# Editing an antibody against Excise

An arginine stands out on a helix of the target protein, Excise, beside other arginines and a short, mostly polar loop. The binder facing this site is an antibody Fv. Every structure and binding effect described here is a computed prediction, not a measurement.

Target sequence: MRKAVAQSATPADSPVNEAIRVGLARRRATQGALATHLQLSQPAIHRRMTGKVAWRISELVDVAAFLGLQVSELVADEMASR

Starting antibody: VH: EVQLVESGGGLVQPGGSLRLSCAASGFTISDYEMHWVRQAPGKGLEWVAGIYLGNGAIYYADSVKGRFTISADTSKNTAYLQMNSLRAEDTAVYYCARELEPGSSILGYWGQGTLVTVSS VL: DIQMTQSPSSLSASVGDRVTITCRASQDIEDDLAWYQQKPGKAPKLLISWANRLQSGVPSRFSGSGSGTDFTLTISSLQPEDFATYYCQQYLKRPFTFGQGTKVEIK

Predicted starting complex, target first:
């Protein structure tokens, strides 16, 4: 039996979070290094990466800077999936 | 069984230096965030610095940046706070604290504190 | 920096009274709020984490509530051992910051 409909992604699987994971992997950086850059505590970064709390735009600006990307590159897939 | 024992406090003149130690037992210091929190006489609590040896992260309050250095020695299971260019407003009891659980950032365990007095 | 403001700064109460202490954050701190009790000459003791999670060994007369910017510590029936200073503290963002404290005194 297939998983319950492929269009139903968990919050942790959001396009933004996937782009962040890819960006971290490409830089060989950890979520901890990202948390340090953002001045966020470990629980706060964890809630964002697991989808329990949505990223704020101001936070995504800092994430993009950390990853060497533009904010538009982090959110492009979310826009396209509409 | 978790214990934190601070030492190294004392009287020092303005502009002087002092190194505080926090001897840990009952856990491995590299597994947890370690923090320093201070309290001026008759005043409230102020977070000063934090370190997590697991990823090398280090954080400071603005009031101490450039003057204080947090570090740790895993072979001695001890955290340190090197305080340079001390000022009268640095007078406080300095507490060492460990996070409650790995990754929690909650100050769950506290030492007894060590008094630092900066006075001419 | 996230500023934490406690109210009141002090209060006098009798054994058996219901005591309420409030804490306001200058910006949304989600649920990343802890409450500490401190007695003279002693280190702070963690009472509550995550705004409302009671630490093991803390009496059930203590409770916490709130989310976002407005938080409350309640002692449902004050006991002689509860006369102390109470601090709230946010741990969402560094620098971690404390309220200025609330001293609870015997009337």
């Amino acid at each position: 039996m297939r998983k319950a409909v492929a269009q139903s992604a968990t919050p942790a699987d959001s396009p933004v979070n996937e782009a962040i994971r890819v960006g971290l992997a490409r830089r060989r950086a950890t979520q901890g290094a990202l948390a340090t850059h953002l001045q966020l505590s470990q629980p706060a970064i964890h809630r964002r990466m697991t989808g329990k709390v949505a990223w704020r735009i101001s936070e995504l600006v800092d994430v993009a800077a950390f990853l060497g990307l533009q904010v538009s590159e982090l959110v492009a897939d979310e826009m396209a999936s509409r | 069984e978790v214990q934190l024992v601070e030492s190294g406090g004392g009287l020092v003149q303005p502009g002087g230096s002092l190194r505080l130690s926090c001897a840990a037992s009952g856990f491995t210091i590299s597994d947890y965030e370690m923090h320093w929190v201070r309290q001026a006489p008759g005043k409230g609590l102020e977070w000063v610095a934090g370190i997590y040896l697991g990823n090398g992260a280090i954080y400071y309050a603005d009031s101490v940046k450039g003057r204080f250095t947090i570090s740790a020695d895993t072979s001695k299971n001890t955290a340190y706070l090197q305080m340079n260019s001390l000022r009268a407003e640095d007078t406080a009891v300095y507490y060492c604290a460990r996070e409650l659980e790995p990754g929690s950032s909650i100050l769950g365990y506290w030492g007894q504190g060590t008094l630092v007095t900066v006075s001419s | 920096d996230i500023q934490m403001t406690q109210s009141p700064s002090s209060l006098s109460a009798s054994v058996g009274d219901r005591v309420t202490i409030t804490c306001r954050a200058s910006q949304d701190i989600e649920d990343d709020l802890a409450w500490y009790q401190q007695k003279p000459g002693k280190a702070p003791k963690l009472l509550i984490s995550w705004a409302n999670r009671l630490q093991s060994g803390v009496p059930s007369r203590f409770s916490g509530s709130g989310s976002g910017t407005d938080f409350t510590l309640t002692i449902s029936s004050l006991q002689p051992e509860d006369f102390a200073t109470y601090y709230c503290q946010q741990y969402l963002k560094r620098p971690f910051t404390f309220g200025q404290g609330t001293k609870v005194e015997i009337k």

HC and LC mark the antibody's heavy and light chains, and unmarked residues belong to Excise. Numbering is sequential along each chain. Each variant is made from, and compared with, the baseline: the best design so far.

1. Problem: HC Asn55 grazes Gly32, LC Leu92 makes backbone hydrogen bonds to Ser41, and LC Lys93 rests against Leu40. What do HC Asn55Leu, LC Leu92Ile and LC Lys93Asp do together? Solution: Computed binding goes down sharply, and no reliable complex emerges. The charge reversal or isoleucine's branching may disturb the LC loop.

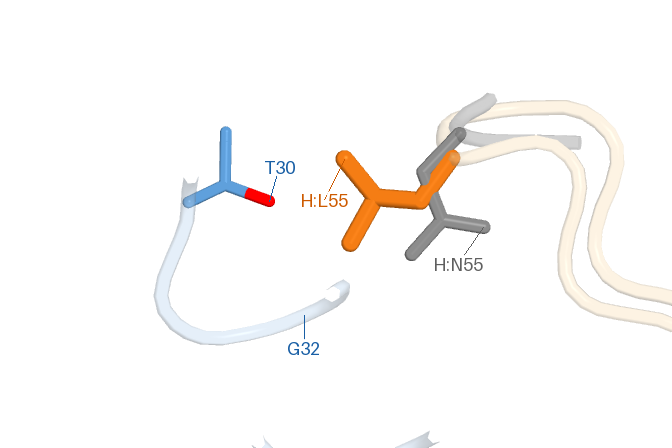
HC Asn55Leu, overlaid on the baseline pose near Thr30 and Gly32, with the old side chain gray, the new one orange and target residues blue. In every panel, a dashed line is a polar contact in that particular model; the discussion ignores those that don't recur across predictions.

2. Problem: HC Ser105 skims Ser41 through Pro43. LC Glu30 touches Val53 and forms salt bridges with Arg47, Arg48 and Arg56, while LC Arg94 hydrogen-bonds to the Gln39 and Leu40 backbones. How do HC Ser105Asn, LC Glu30Asp and LC Arg94Leu fare? Solution: Predicted affinity falls steeply, leaving the pose uncertain. Aspartate may be too short to span the arginines, though the other edits could contribute.

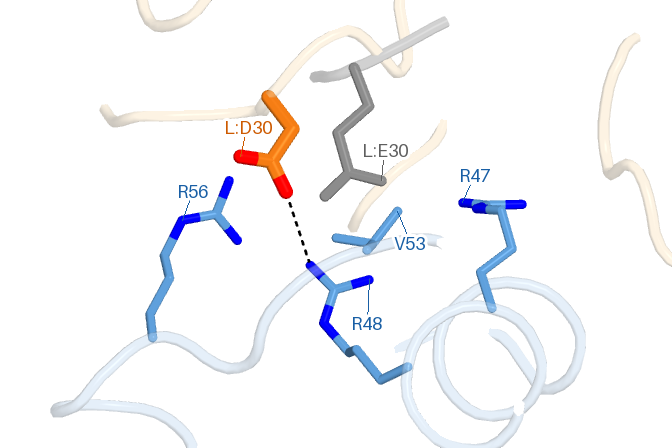
LC Glu30Asp with Arg47, Arg48, Val53 and Arg56.

3. Problem: LC Tyr91 hydrogen-bonds to Ser41 through its backbone. What happens with LC Tyr91Lys? Solution: The edit is predicted to weaken binding, and placement becomes unreliable. Lysine has the same backbone atoms, so the ring may help position them.

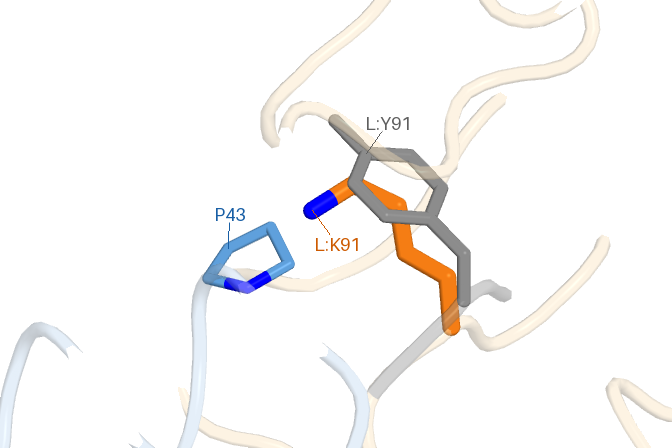
LC Tyr91Lys beside Pro43.

4. Problem: HC Tyr59 hydrogen-bonds to Thr36, LC Asp28 pairs with Arg56, and LC Phe96 leans on Ser41. What follows from HC Tyr59Ser, LC Asp28Asn and LC Phe96Met? Solution: Computed binding goes far down, with no dependable pose. Losing either ring or the charge could be responsible.

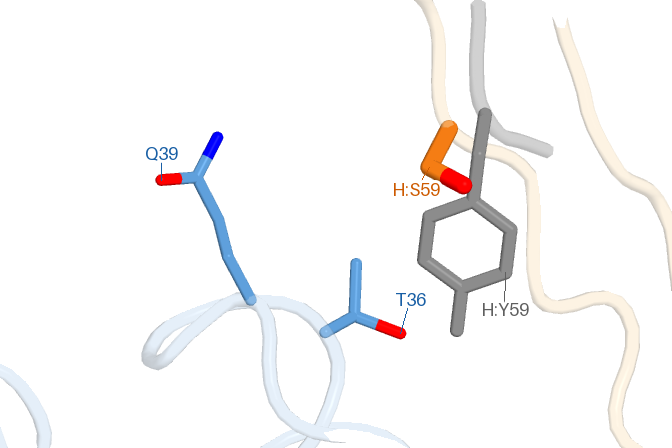
HC Tyr59Ser with Thr36 and Gln39.

5. Problem: HC Gly108 has no lasting contact with Excise. Does HC Gly108Ala matter? Solution: Predicted affinity falls. Alanine makes no steady contact either, so contacts do not explain the loss.

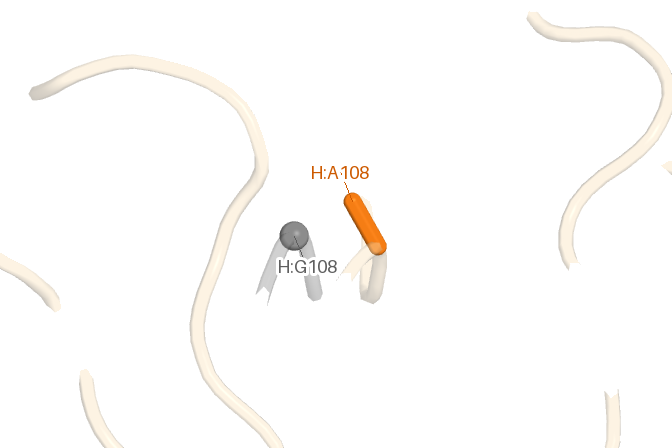
HC Gly108Ala, with no target residue close enough to draw.

6. Problem: What does LC Tyr91Arg do at the position whose backbone bonds to Ser41? Solution: It is predicted to diminish binding greatly, and the complex is unresolved. As with lysine, a flexible cation seems a poor substitute for the ring.

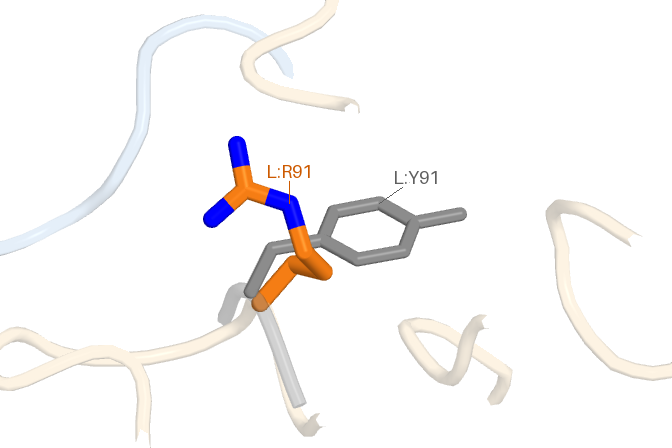
LC Tyr91Arg overlaid on the baseline pose, with no target residue in range.

7. Problem: HC Ser105 brushes Ser41 through Pro43, LC Leu92 bonds to Ser41, and LC Arg94 to Gln39 and Leu40. What about HC Ser105Asp, LC Leu92Ile and LC Arg94Gln? Solution: Predicted affinity falls a long way, and no trustworthy pose remains. Backbone pairing may depend on the side chains that shape the loop, but no edit is isolated.

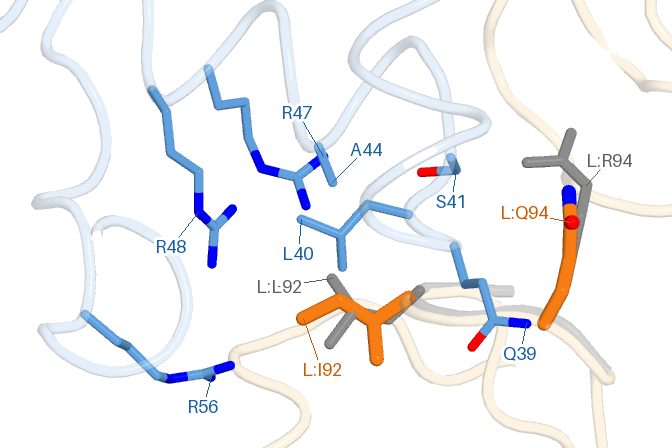
LC Leu92Ile and LC Arg94Gln around Gln39, Leu40, Ser41 and Ala44.

8. Problem: LC Glu30 bridges the arginines, LC Asp32 pairs with Arg47, and LC Arg94 holds the target loop's backbone. How do LC Glu30Asn, LC Asp32Glu and LC Arg94Phe compare? Solution: Together they are predicted to weaken binding severely. The pose is uncertain, but neutralizing one acid and lengthening another may spoil the fit to the arginines.

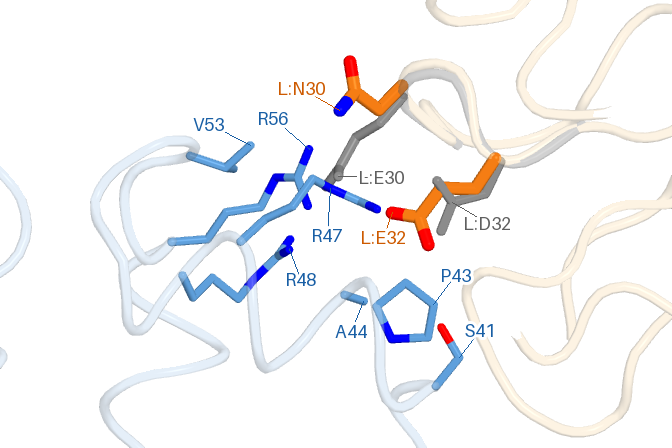
LC Glu30Asn and LC Asp32Glu, overlaid on the baseline pose near Arg47, Arg48 and Arg56.

9. Problem: HC Ala57 just reaches Thr36, LC Asp28 pairs with Arg56, and LC Leu92 bonds to Ser41. What comes of HC Ala57His, LC Asp28Tyr and LC Leu92Lys? Solution: Computed binding goes down heavily, without a settled complex. Removing an acid and adding a lysine plausibly works against this positive surface.

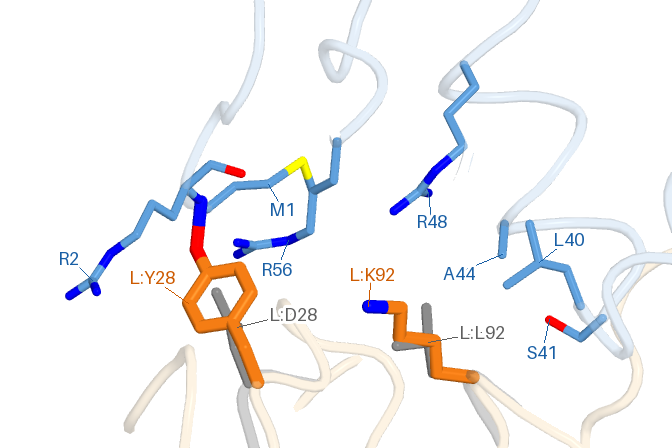
LC Leu92Lys and LC Asp28Tyr with Ser41, Ala44, Arg48 and Arg56.

10. Problem: HC Ile58 and HC Ile106 lack steady target contacts, while LC Arg94 bonds to Gln39 and Leu40. What do HC Ile58Thr, HC Ile106Thr and LC Arg94Tyr bring? Solution: Predicted affinity rises, and all three edits enter the baseline. LC Tyr94 keeps the backbone bond to Gln39, gives up the bond to Leu40 and lies against both residues. LC Tyr91 also gains contact with Pro43. Ring packing and reduced positive charge may help, though the threonines could share the credit.

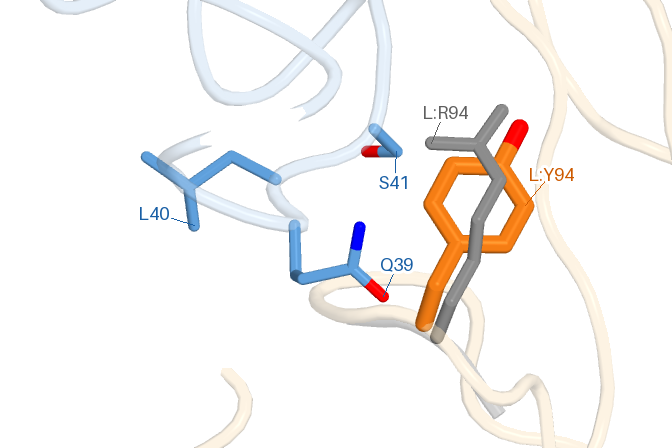
LC Arg94Tyr with Gln39, Leu40 and Ser41.

11. Problem: HC Ser105 now sits against Pro43. What does HC Ser105Thr change? Solution: Computed binding goes down sharply, and the antibody cannot be placed reliably. There may be no room for the extra methyl group.

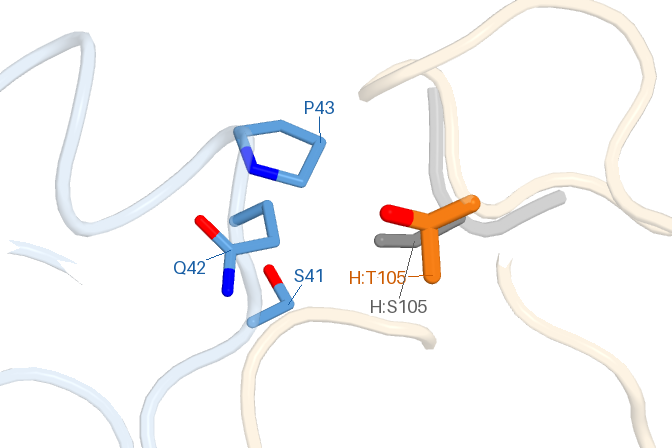
HC Ser105Thr beside Ser41, Gln42 and Pro43.

12. Problem: HC Tyr52 rests on Gln42, HC Thr58 has no steady contact, and HC Gly103 grazes Gln42 and Pro43. How do HC Tyr52Phe, HC Thr58Pro and HC Gly103Val fare? Solution: This variant is predicted to diminish binding. HC Phe52 still meets Gln42, and HC Val103 presses on Gln42 and His46, but LC Tyr94 loses its packing against Gln39. Valine or proline may strain the HC loops.

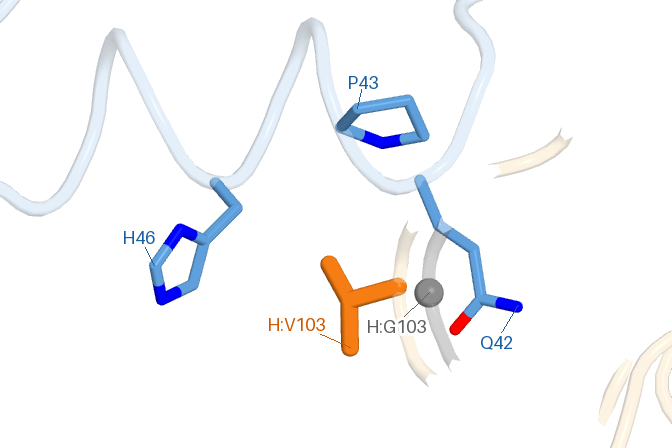
HC Gly103Val with Gln42, Pro43 and His46.

13. Problem: LC Glu30 forms salt bridges with Arg47, Arg48 and Arg56. What is the effect of LC Glu30Met? Solution: Predicted affinity falls drastically, with no credible pose. Methionine has similar reach but is neutral, suggesting that the negative charge matters.

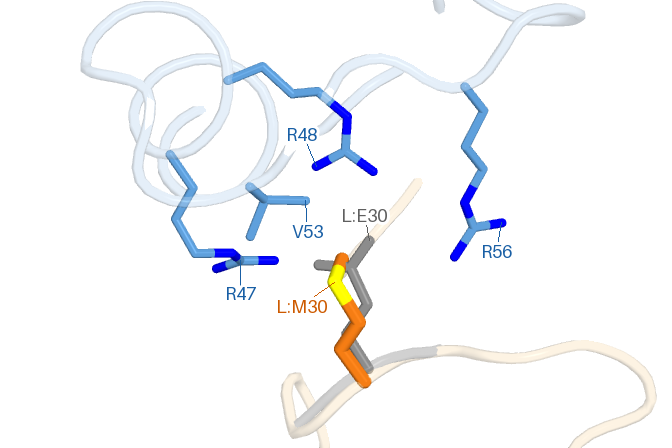
LC Glu30Met, overlaid on the baseline pose among Arg47, Arg48, Val53 and Arg56.

14. Problem: HC Gly54 makes no sustained target contact. Does HC Gly54Asn matter? Solution: It is predicted to strengthen binding and joins the baseline. Asparagine has no steady partner on Excise either, so the contacts leave this gain unexplained.

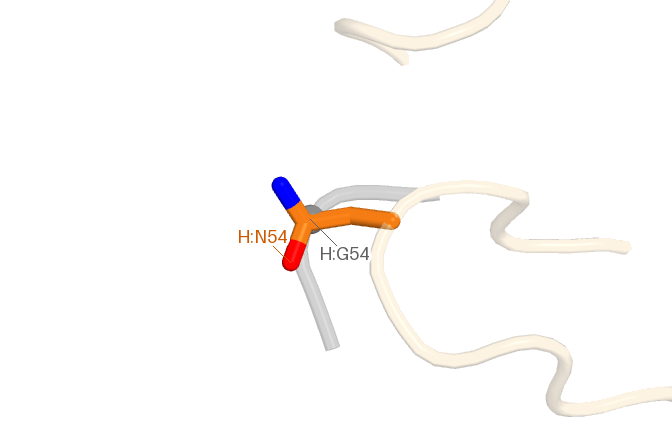
HC Gly54Asn, with no target residue close enough to draw.

15. Problem: HC Asn55 skims Gly32, Ala33 and Thr36, LC Glu30 bridges the arginines, and LC Tyr94 covers Gln39 and Leu40. What about HC Asn55Leu, LC Glu30Asn and LC Tyr94Phe? Solution: Computed binding goes far down. HC Leu55 meets Gly32, and LC Phe94 keeps its backbone bond and Leu40 contact but stops packing against Gln39. LC Asn30 touches only Val53. The lost salt bridges are the likeliest cause, despite a new one between LC Asp31 and Arg47.

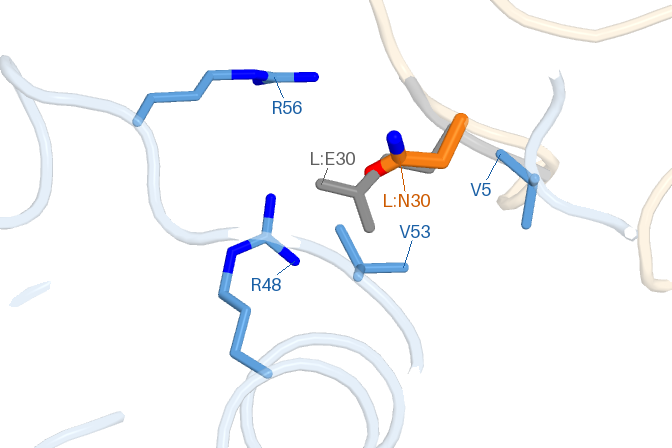
LC Glu30Asn near Arg48, Val53 and Arg56, with the baseline antibody overlaid on the new pose.

16. Problem: HC Tyr52 contacts Gln42, HC Ser105 contacts Pro43, and LC Tyr94 lies along Gln39 and Leu40. What results from HC Tyr52Arg, HC Ser105Gly and LC Tyr94Thr? Solution: They are predicted to weaken binding greatly, leaving the pose in doubt. Lost packing and added positive charge could both contribute.

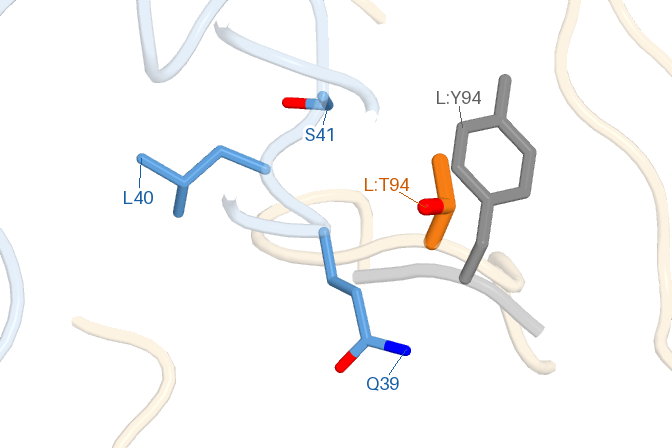
LC Tyr94Thr with Gln39, Leu40 and Ser41.

17. Problem: HC Gly103 lightly touches Gln42 and Pro43. How does HC Gly103Asp compare? Solution: Predicted affinity falls steeply. HC Asp103 rests against Gln42, and LC Asp28 trades its backbone bond to Arg56 for a salt bridge. These contacts do not explain the drop, but this loop may need glycine's small size or flexibility, which would also fit the valine variant.

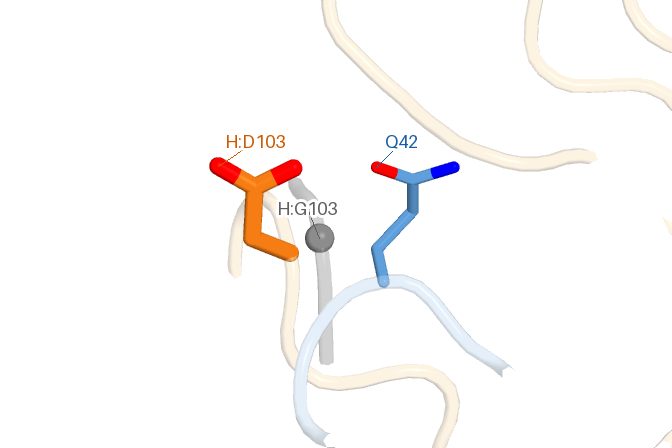
HC Gly103Asp beside Gln42.

The best design is variant 14, carrying HC Gly54Asn, HC Ile58Thr, HC Ile106Thr and LC Arg94Tyr. Its predicted affinity is far above that of the start, and its interface is modelled with confidence.

Final antibody: VH: EVQLVESGGGLVQPGGSLRLSCAASGFTISDYEMHWVRQAPGKGLEWVAGIYLNNGATYYADSVKGRFTISADTSKNTAYLQMNSLRAEDTAVYYCARELEPGSSTLGYWGQGTLVTVSS VL: DIQMTQSPSSLSASVGDRVTITCRASQDIEDDLAWYQQKPGKAPKLLISWANRLQSGVPSRFSGSGSGTDFTLTISSLQPEDFATYYCQQYLKYPFTFGQGTKVEIK

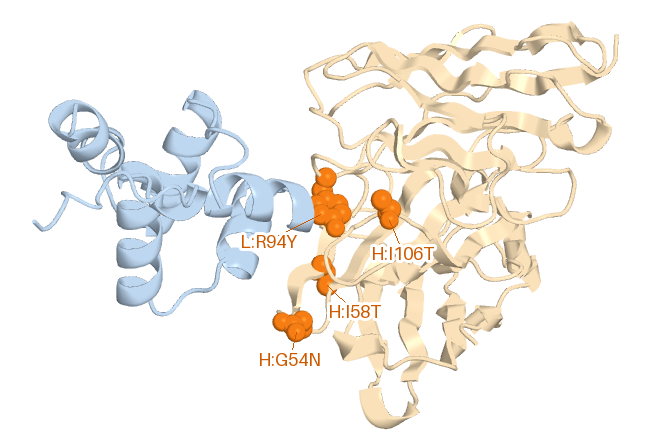
The final complex, with Excise pale blue, the antibody pale orange and side chains that differ from the start as orange spheres.

Against Excise, the predictions favor acids facing the arginines, above all LC Glu30 at Arg47, Arg48 and Arg56, with LC Asp32 alongside. They also favor a loop in which LC Tyr91, LC Leu92 and LC Tyr94 offer backbone hydrogen bonds to Ser41 and Gln39. Aromatic rings supply much of the packing: LC Tyr94 on Gln39 and Leu40, LC Phe96 on Ser41, HC Tyr59 on Thr36 and Gln39, and HC Tyr52 on Gln42.

Small residues are preferred at HC Gly103, HC Ser105 and HC Gly108, and HC Asn54 helps without a steady contact. The changes to avoid are neutralizing LC Glu30, replacing LC Tyr91 with a cation, and crowding the HC loop beside Gln42 and Pro43, even when that adds contacts.